Biochemist: The target is a DUF6894 family protein from Microvirga pudoricolor, and the starting design is a 64-residue minibinder.

Target sequence: MTWFYFDVRNGIWFAPDTEGSELASLGEAEREAARCAADFEQDLLPEGSTRGVTVEVKNEHYQRMLTVTVTLTVHQVALEPVTLPTSIYRDRARSTRLVADWTSNQIDRAQLLRRAEHCDALAQTEEHERQDQGVSHAPEVRP

Starting design: NKYRELADYYRREAAENERLVAALKRRIFVEGEDTPANRERLARLMLRQMDLILKEFNSLRKAR

Co-folded model of the target and the binder:
């Protein structure tokens, strides 16, 4: 039996596991994380966007052993391209930092700042995806 | 299963709480109702959201 921690990331939210669980193996932890993540995501996926849940399985030394990510992508057959600007996650990060700035409780403030960092990470991921899809130098003349 | 019912409860509570967060953010940042009371309430709602997410997940784990 070994101790594992199941941290949950859902959209812009991060919920660290403060209790932990004793399981027989990492394989059991993986199966449990996958089962629960799949059940969790299907019940909460918002319409018209890609959302995901990631479960980070960590040992008692807080070393990340594995991650399980479940996503569902809904593509509207849109006549206009929906470019989801990174500003949504950047705006959420900014507002979260403003709330942290107002918060005098140091523990609460630290949790809010970690959430803001998660939002920035999501924004960076979207920026890289947008750059990968949208970075098209006009056909470079090779001949 | 009792733990499945708890997970469903926490899921519903998380959905409602997220709606309250969005509405309060709109009141503070768009409608100009930026008061110390509203600021503190927003911080509490955001922390509650993280707690509800974890409780739902832990309930699902126990529902196996």
């Amino acid at each position: 039996m070994t101790w594992f921690y199941f941290d949950v990331r859902n959209g812009i939210w991060f919920a660290p596991d403060t209790e932990g669980s004793e399981l027989a193996s990492l394989g059991e932890a993986e199966r449990e994380a996958a089962r629960c993540a799949a059940d969790f995501e299907q019940d909460l996926l918002p319409e018209g966007s890609t959302r995901g849940v990631t479960v980070e399985v960590k040992n008692e030394h807080y070393q990340r052993m594995l991650t399980v990510t479940v996503t569902l992508t809904v593509h509207q057959v849109a006549l206009e391209p929906v470019t989801l600007p990174t500003s949504i996650y950047r705006d959420r990060a900014r507002s979260t930092r403003l709330v942290a700035d107002w918060t005098s409780n140091q523990i609460d403030r630290a949790q809010l700042l970690r959430r803001a960092e998660h939002c920035d990470a999501l924004a960076q991921t979207e920026e890289h995806e947008r750059q990968d899809q949208g970075v098209s130098h006009a056909p470079e003349v090779r001949p | 299963n009792k733990y499945r019912e708890l997970a469903d409860y926490y899921r519903r509570e998380a959905a409602e709480n997220e709606r309250l967060v969005a509405a309060l953010k709109r009141r503070i940042f768009v409608e100009g109702e930026d008061t110390p009371a509203n600021r503190e309430r927003l911080a509490r709602l955001m922390l509650r959201q993280m707690d509800l997410i974890l409780k739902e997940f832990n309930s699902l784990r126990k529902a196996r």

How does the binder sit?

Structural biologist: Every effect here comes from comparing predicted interfaces, so structures and outcomes alike are computed, not measured. The binder has two helices. Helix 2 lays I53, F57 and L60 across a hydrophobic patch that includes target F6, V8, C36 and F40, while binder R61 pairs with target E32. On helix 1, E18 hydrogen-bonds to target W13. Binder I28, F29 and R39 also reach target W102.

Biochemist: What does L47E, in the binder's helix 2, do?

Structural biologist: Predicted binding is improved, and this becomes the working design. The leucine lies against target D108, whereas the glutamate has no lasting contact. Losing a poor match between a greasy side chain and an acid may help, but no new bond from E47 explains the gain.

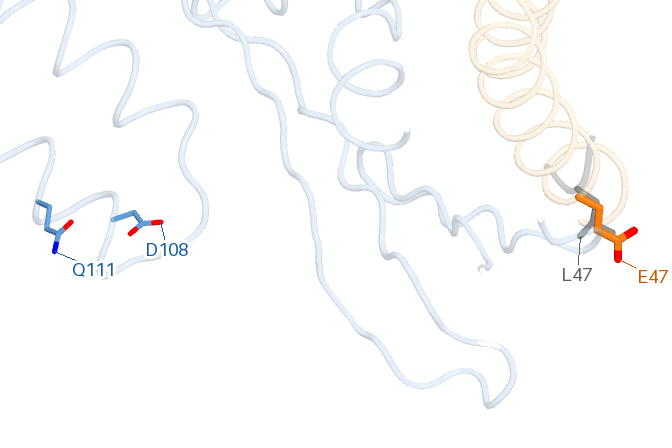
Binder L47E near target D108 and Q111, with the old side chain gray, the new one orange and target residues blue. Here and below, any dashes link polar atoms that lie close in one sampled model; a bond that most other predictions lack is treated as absent in the text.

Biochemist: And I53Y, further along that helix?

Structural biologist: It is predicted to diminish binding sharply. Isoleucine nestles among target V8, W13, A15 and F40, and with tyrosine the binder cannot be placed reliably. The large ring probably crowds that hollow. I53 stays.

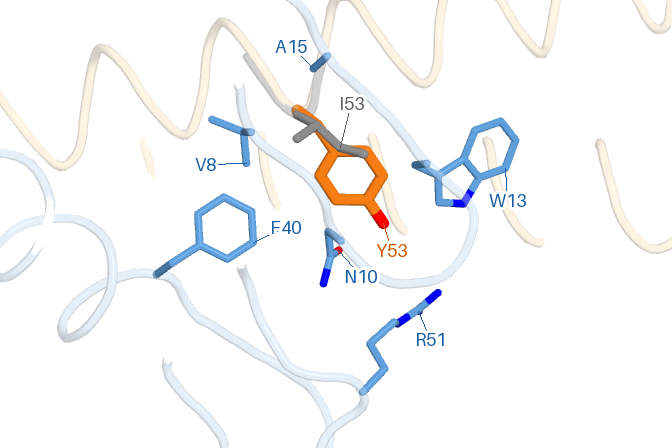
Binder I53Y with target V8, W13, A15 and F40.

Biochemist: What about V21K, in helix 1?

Structural biologist: Predicted binding is greatly reduced, so valine remains. It rests on target W13, and the lysine design has no dependable fit. A flexible, charged side chain may cover the indole ring less well than a compact hydrophobic one.

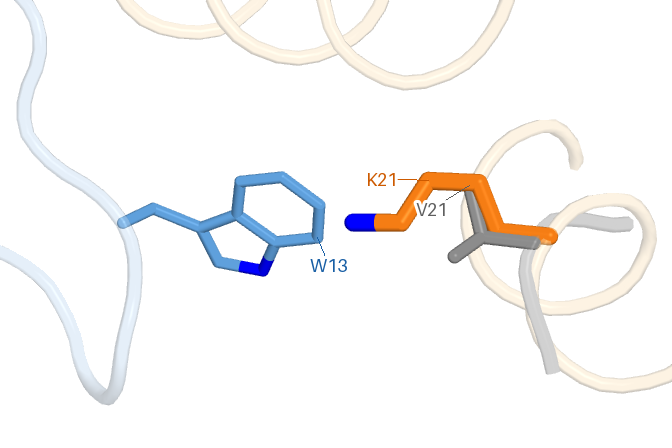
Binder V21K beside target W13.

Biochemist: How does R61V fare, near the end of helix 2?

Structural biologist: It brings a large reduction in predicted binding. Arginine touches target F6 and C36, forms a salt bridge with E32, and hydrogen-bonds to S21 and the backbone of R35. Valine can make none of those side-chain bonds, which likely explains why the binder's position becomes uncertain. R61 is kept.

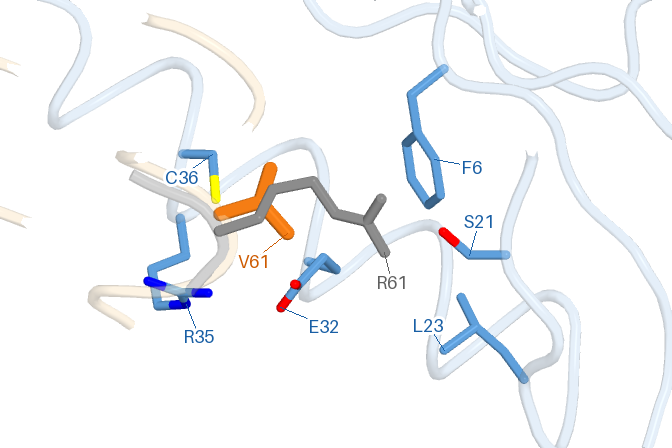
Binder R61V with target F6, S21, E32, R35 and C36.

Biochemist: What happens with M50V, in the middle of helix 2?

Structural biologist: Binding is predicted to be much diminished, and the substitution is dropped. Methionine lies over target F14 and A15, while the valine design yields no trustworthy complex. Valine's shorter reach and its poorer fit in a helix could both contribute.

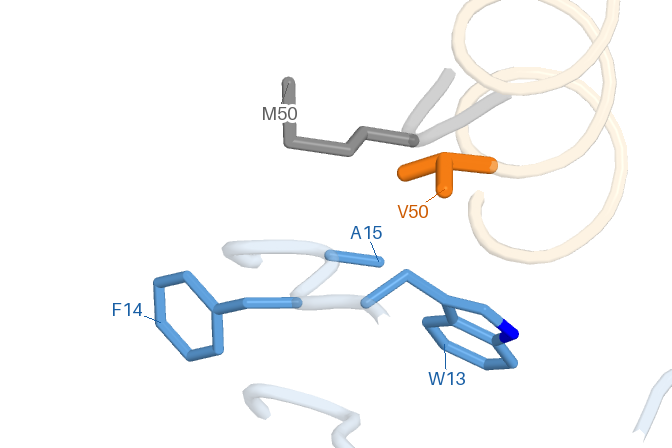
Binder M50V near target W13, F14 and A15.

Biochemist: And E18V, in helix 1?

Structural biologist: Predicted binding is strongly reduced, so E18 stays. In the working design it hydrogen-bonds to target W13 and forms a salt bridge with target R51. Valine offers neither, and the binder has no clear placement, suggesting that the carboxylate helps anchor this helix.

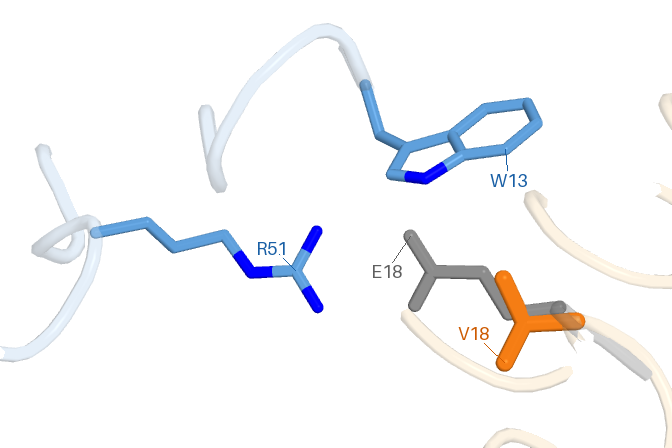
Binder E18V with target W13 and R51.

Biochemist: What does R64D do at the binder's C-terminus?

Structural biologist: It is predicted to diminish binding greatly, and arginine is retained. R64 leans on target R35 despite their like charges, so an acid might seem a better partner, yet no reliable arrangement emerges. Nearby target E32 and D39 may repel the aspartate.

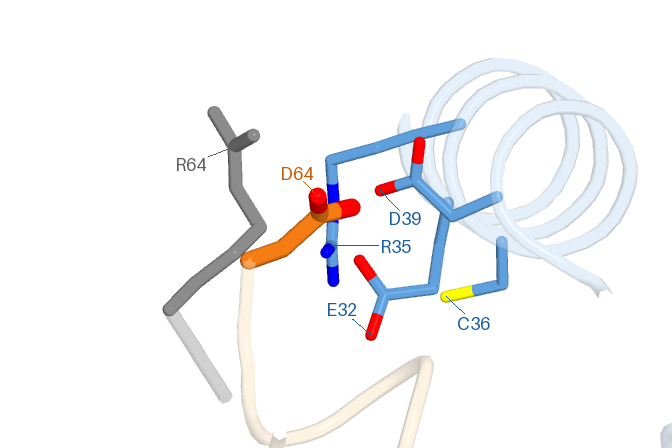
Binder R64D near target E32, R35 and D39.

Biochemist: What about E56F and R61P together, both in helix 2?

Structural biologist: Predicted binding is heavily reduced, and neither is carried forward. Beforehand, E56 touches target F40 and R61 holds its network around target E32; afterward, the docking is uncertain. Proline cannot make arginine's bonds and tends to disrupt helices, making it the likelier cause, though the pair doesn't isolate it.

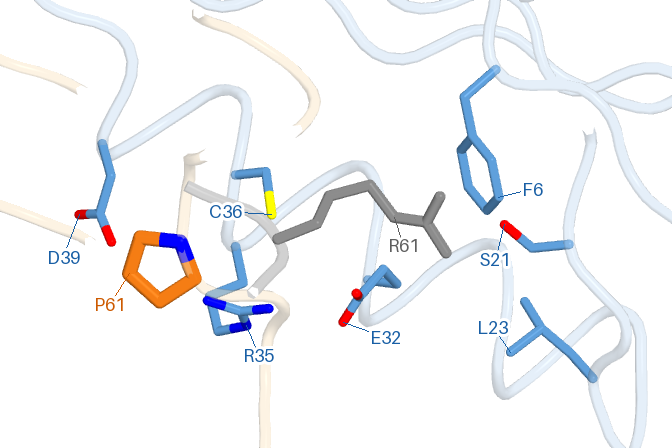
Binder R61P with target F6, S21, E32 and R35.

Biochemist: And R61F on its own?

Structural biologist: This design also shows greatly reduced predicted binding and is set aside. Phenylalanine could in principle replace arginine's packing against target F6 and C36, but the binder finds no convincing position. Together with the valine result, that suggests the site needs arginine's polar tip as well as its bulk.

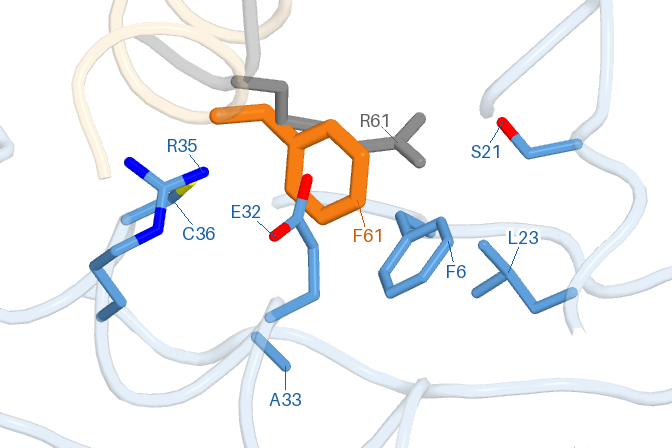
Binder R61F with target F6, S21, E32 and C36.

Biochemist: F57Y adds a hydroxyl in helix 2. What follows?

Structural biologist: A steep reduction in predicted binding, so F57 remains. Its ring sits among target F6, V8, C36 and V55, while the tyrosine design cannot be located with confidence. That nonpolar pocket probably lacks either room or a hydrogen-bond partner for the hydroxyl.

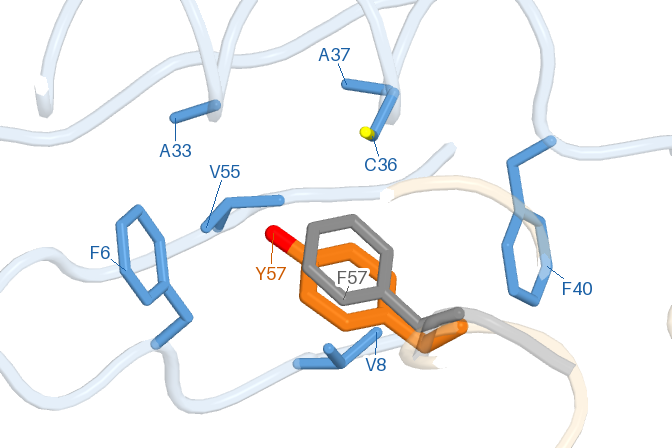
Binder F57Y with target F6, V8, C36 and V55.

Biochemist: How about I53V with E56D, in the same helix?

Structural biologist: The pair is predicted to diminish binding severely and is discarded. I53 fills the hollow by target V8 and W13, and both original residues touch target F40. With each a carbon shorter, the complex is poorly defined. Lost packing or a less stable helix could be responsible, and neither substitution can be singled out.

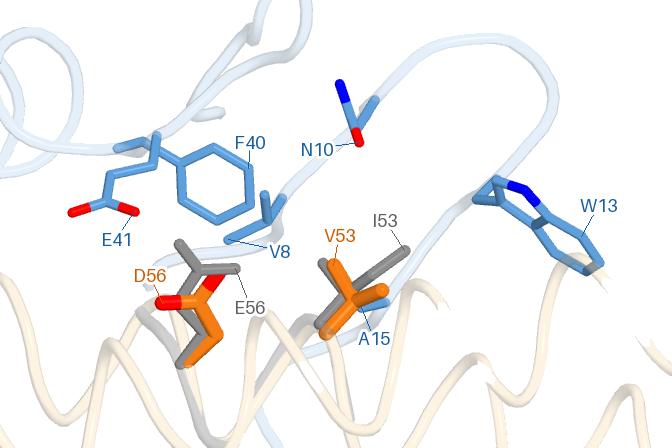
Binder I53V and E56D with target V8, W13, A15 and F40.

Biochemist: And E18Q in helix 1 with M46Q in helix 2?

Structural biologist: Predicted binding is reduced by a wide margin, so both originals stay. Each contacts target W13, and the new design has no reliable placement. Q18 lacks the charge to pair with target R51, while Q46 makes a hydrophobic contact more polar. Either could matter.

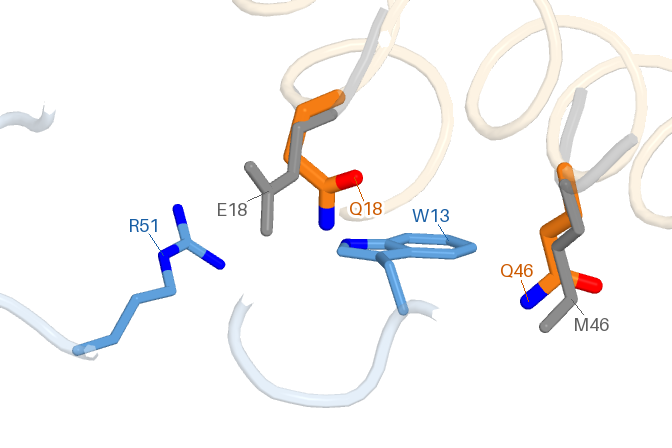
Binder E18Q and M46Q with target W13 and R51.

Biochemist: What do I53L and E56I do in helix 2?

Structural biologist: They leave predicted binding essentially unchanged, and the working design stands. L53 keeps target W13 and F40 but loses V8 and A15, while I56 still touches F40. Elsewhere, binder R11 gains a hydrogen bond to the backbone of target D39 as binder R4 loses its salt bridge to that residue. The gains and losses may cancel.

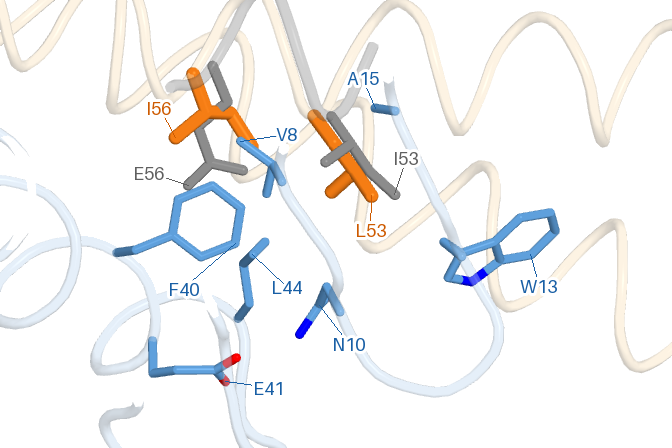
Binder I53L and E56I with target V8, W13, A15 and F40.

Biochemist: What about K25I in helix 1, with R64W at the tail?

Structural biologist: Predicted binding is about the same, so neither is adopted. K25 grazes target I12, and I25 has no persistent partner. W64 lies against target R35 and D39 and hydrogen-bonds to D39. That removes the like-charge pairing, but binder L60 and R61 lose their backbone hydrogen bonds with target R35, perhaps offsetting any benefit.

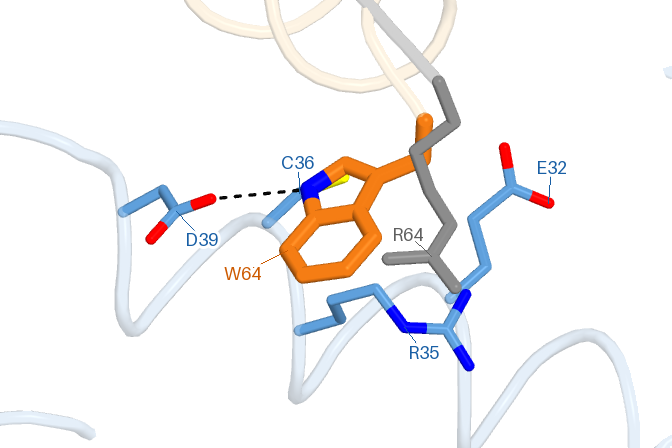
Binder R64W near target R35 and D39.

Biochemist: How does L54M fare, in helix 2?

Structural biologist: It is predicted to boost binding and joins the working design. Leucine touches target P16 and D17; methionine keeps both and also reaches V8 and A15. Its unbranched, flexible chain seems to follow this surface better. Binder R64 also gains a salt bridge with target E32, and binder R11 meets target Q42.

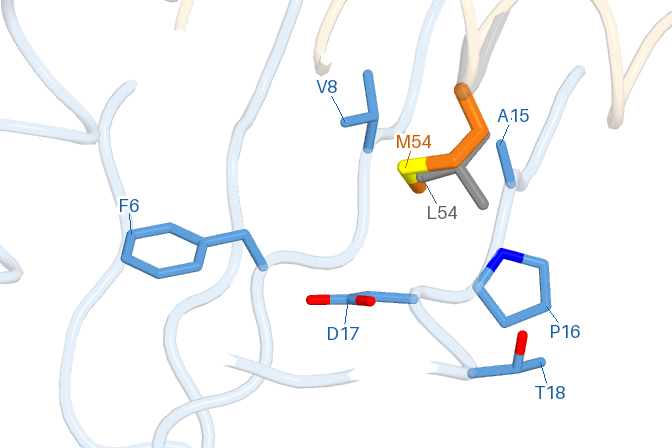
Binder L54M with target V8, A15, P16 and D17.

Biochemist: And K25M in helix 1, with E56R in helix 2?

Structural biologist: Predicted binding is improved, and both are carried forward. M25 gives up lysine's glancing contact with target I12. R56 preserves the packing on target F40 and adds a hydrogen bond to its backbone, and a positive charge may suit the acidic stretch around target E41. That makes arginine the plausible contributor, though no design tests it alone.

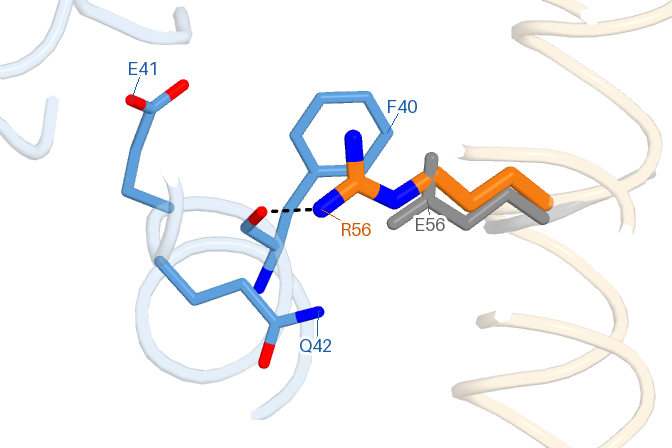
Binder E56R near target F40, E41 and Q42.

Biochemist: What happens with M50Q and N58Q, both in helix 2?

Structural biologist: Together they are predicted to boost binding, and both enter the working design. Q50 trades methionine's packing on target F14 and A15 for a hydrogen bond to the F14 backbone. Unlike valine, glutamine keeps a long reach, and its amide can pair with a strand's backbone. Q58 just brushes target D17, where asparagine has no stable contact. The new bond may explain the gain, but the two effects aren't separated.

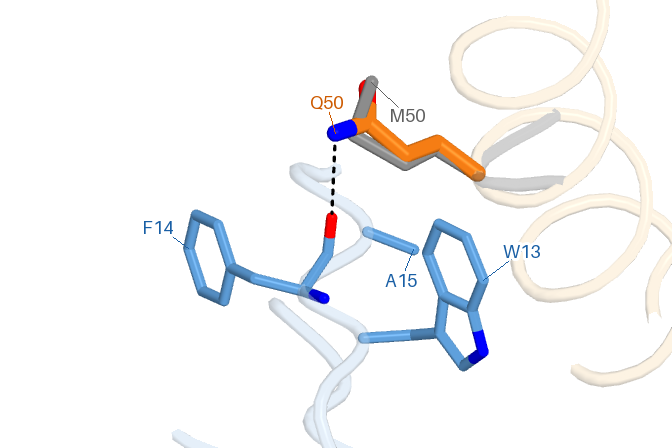
Binder M50Q with target W13, F14 and A15.

Biochemist: Which design is best overall?

Structural biologist: The one carrying K25M, L47E, M50Q, L54M, E56R and N58Q. Its predicted binding is greatly improved over the start, and its interface is confidently modelled, without the starting contacts around target W102.

Final design: NKYRELADYYRREAAENERLVAALMRRIFVEGEDTPANRERLARLMERQQDLIMKRFQSLRKAR

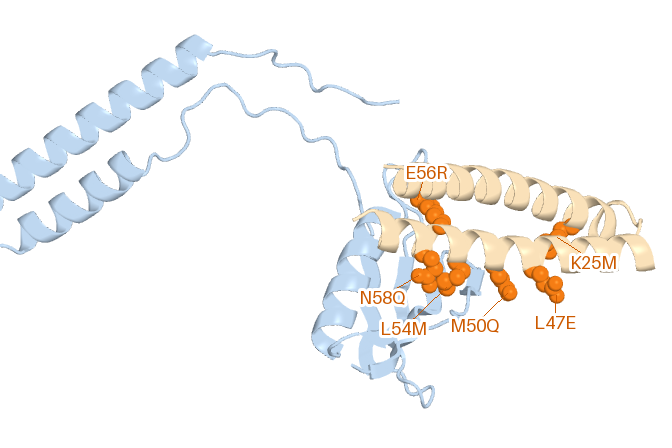
The whole final complex, with the target pale blue, the binder pale orange and side chains that differ from the start as orange spheres.

Biochemist: So what does this target want from a binder?

Structural biologist: The predictions favor a helix with a closely fitted hydrophobic face. That means phenylalanine at binder position 57 for the pocket of target F6, V8, C36 and V55, isoleucine or possibly leucine at 53 between target W13 and F40, and methionine at 54 over target A15 and P16. Binder L60 covers target F40, while binder V21 and M46 flank target W13.

Around that core, they favor polar side chains with enough reach: arginine at 61 for target E32 and S21, and glutamate at 18 for target W13 and R51. Glutamine at 50 and arginine at 56 bond to the target's backbone, though their support comes from paired substitutions. Glutamate is preferred to leucine at 47, outside the final interface.

They argue against tyrosine at 53 or 57, lysine at 21, valine at 18 or 50, aspartate at 64, shortening 53 and 56 together, and giving up the arginine at 61.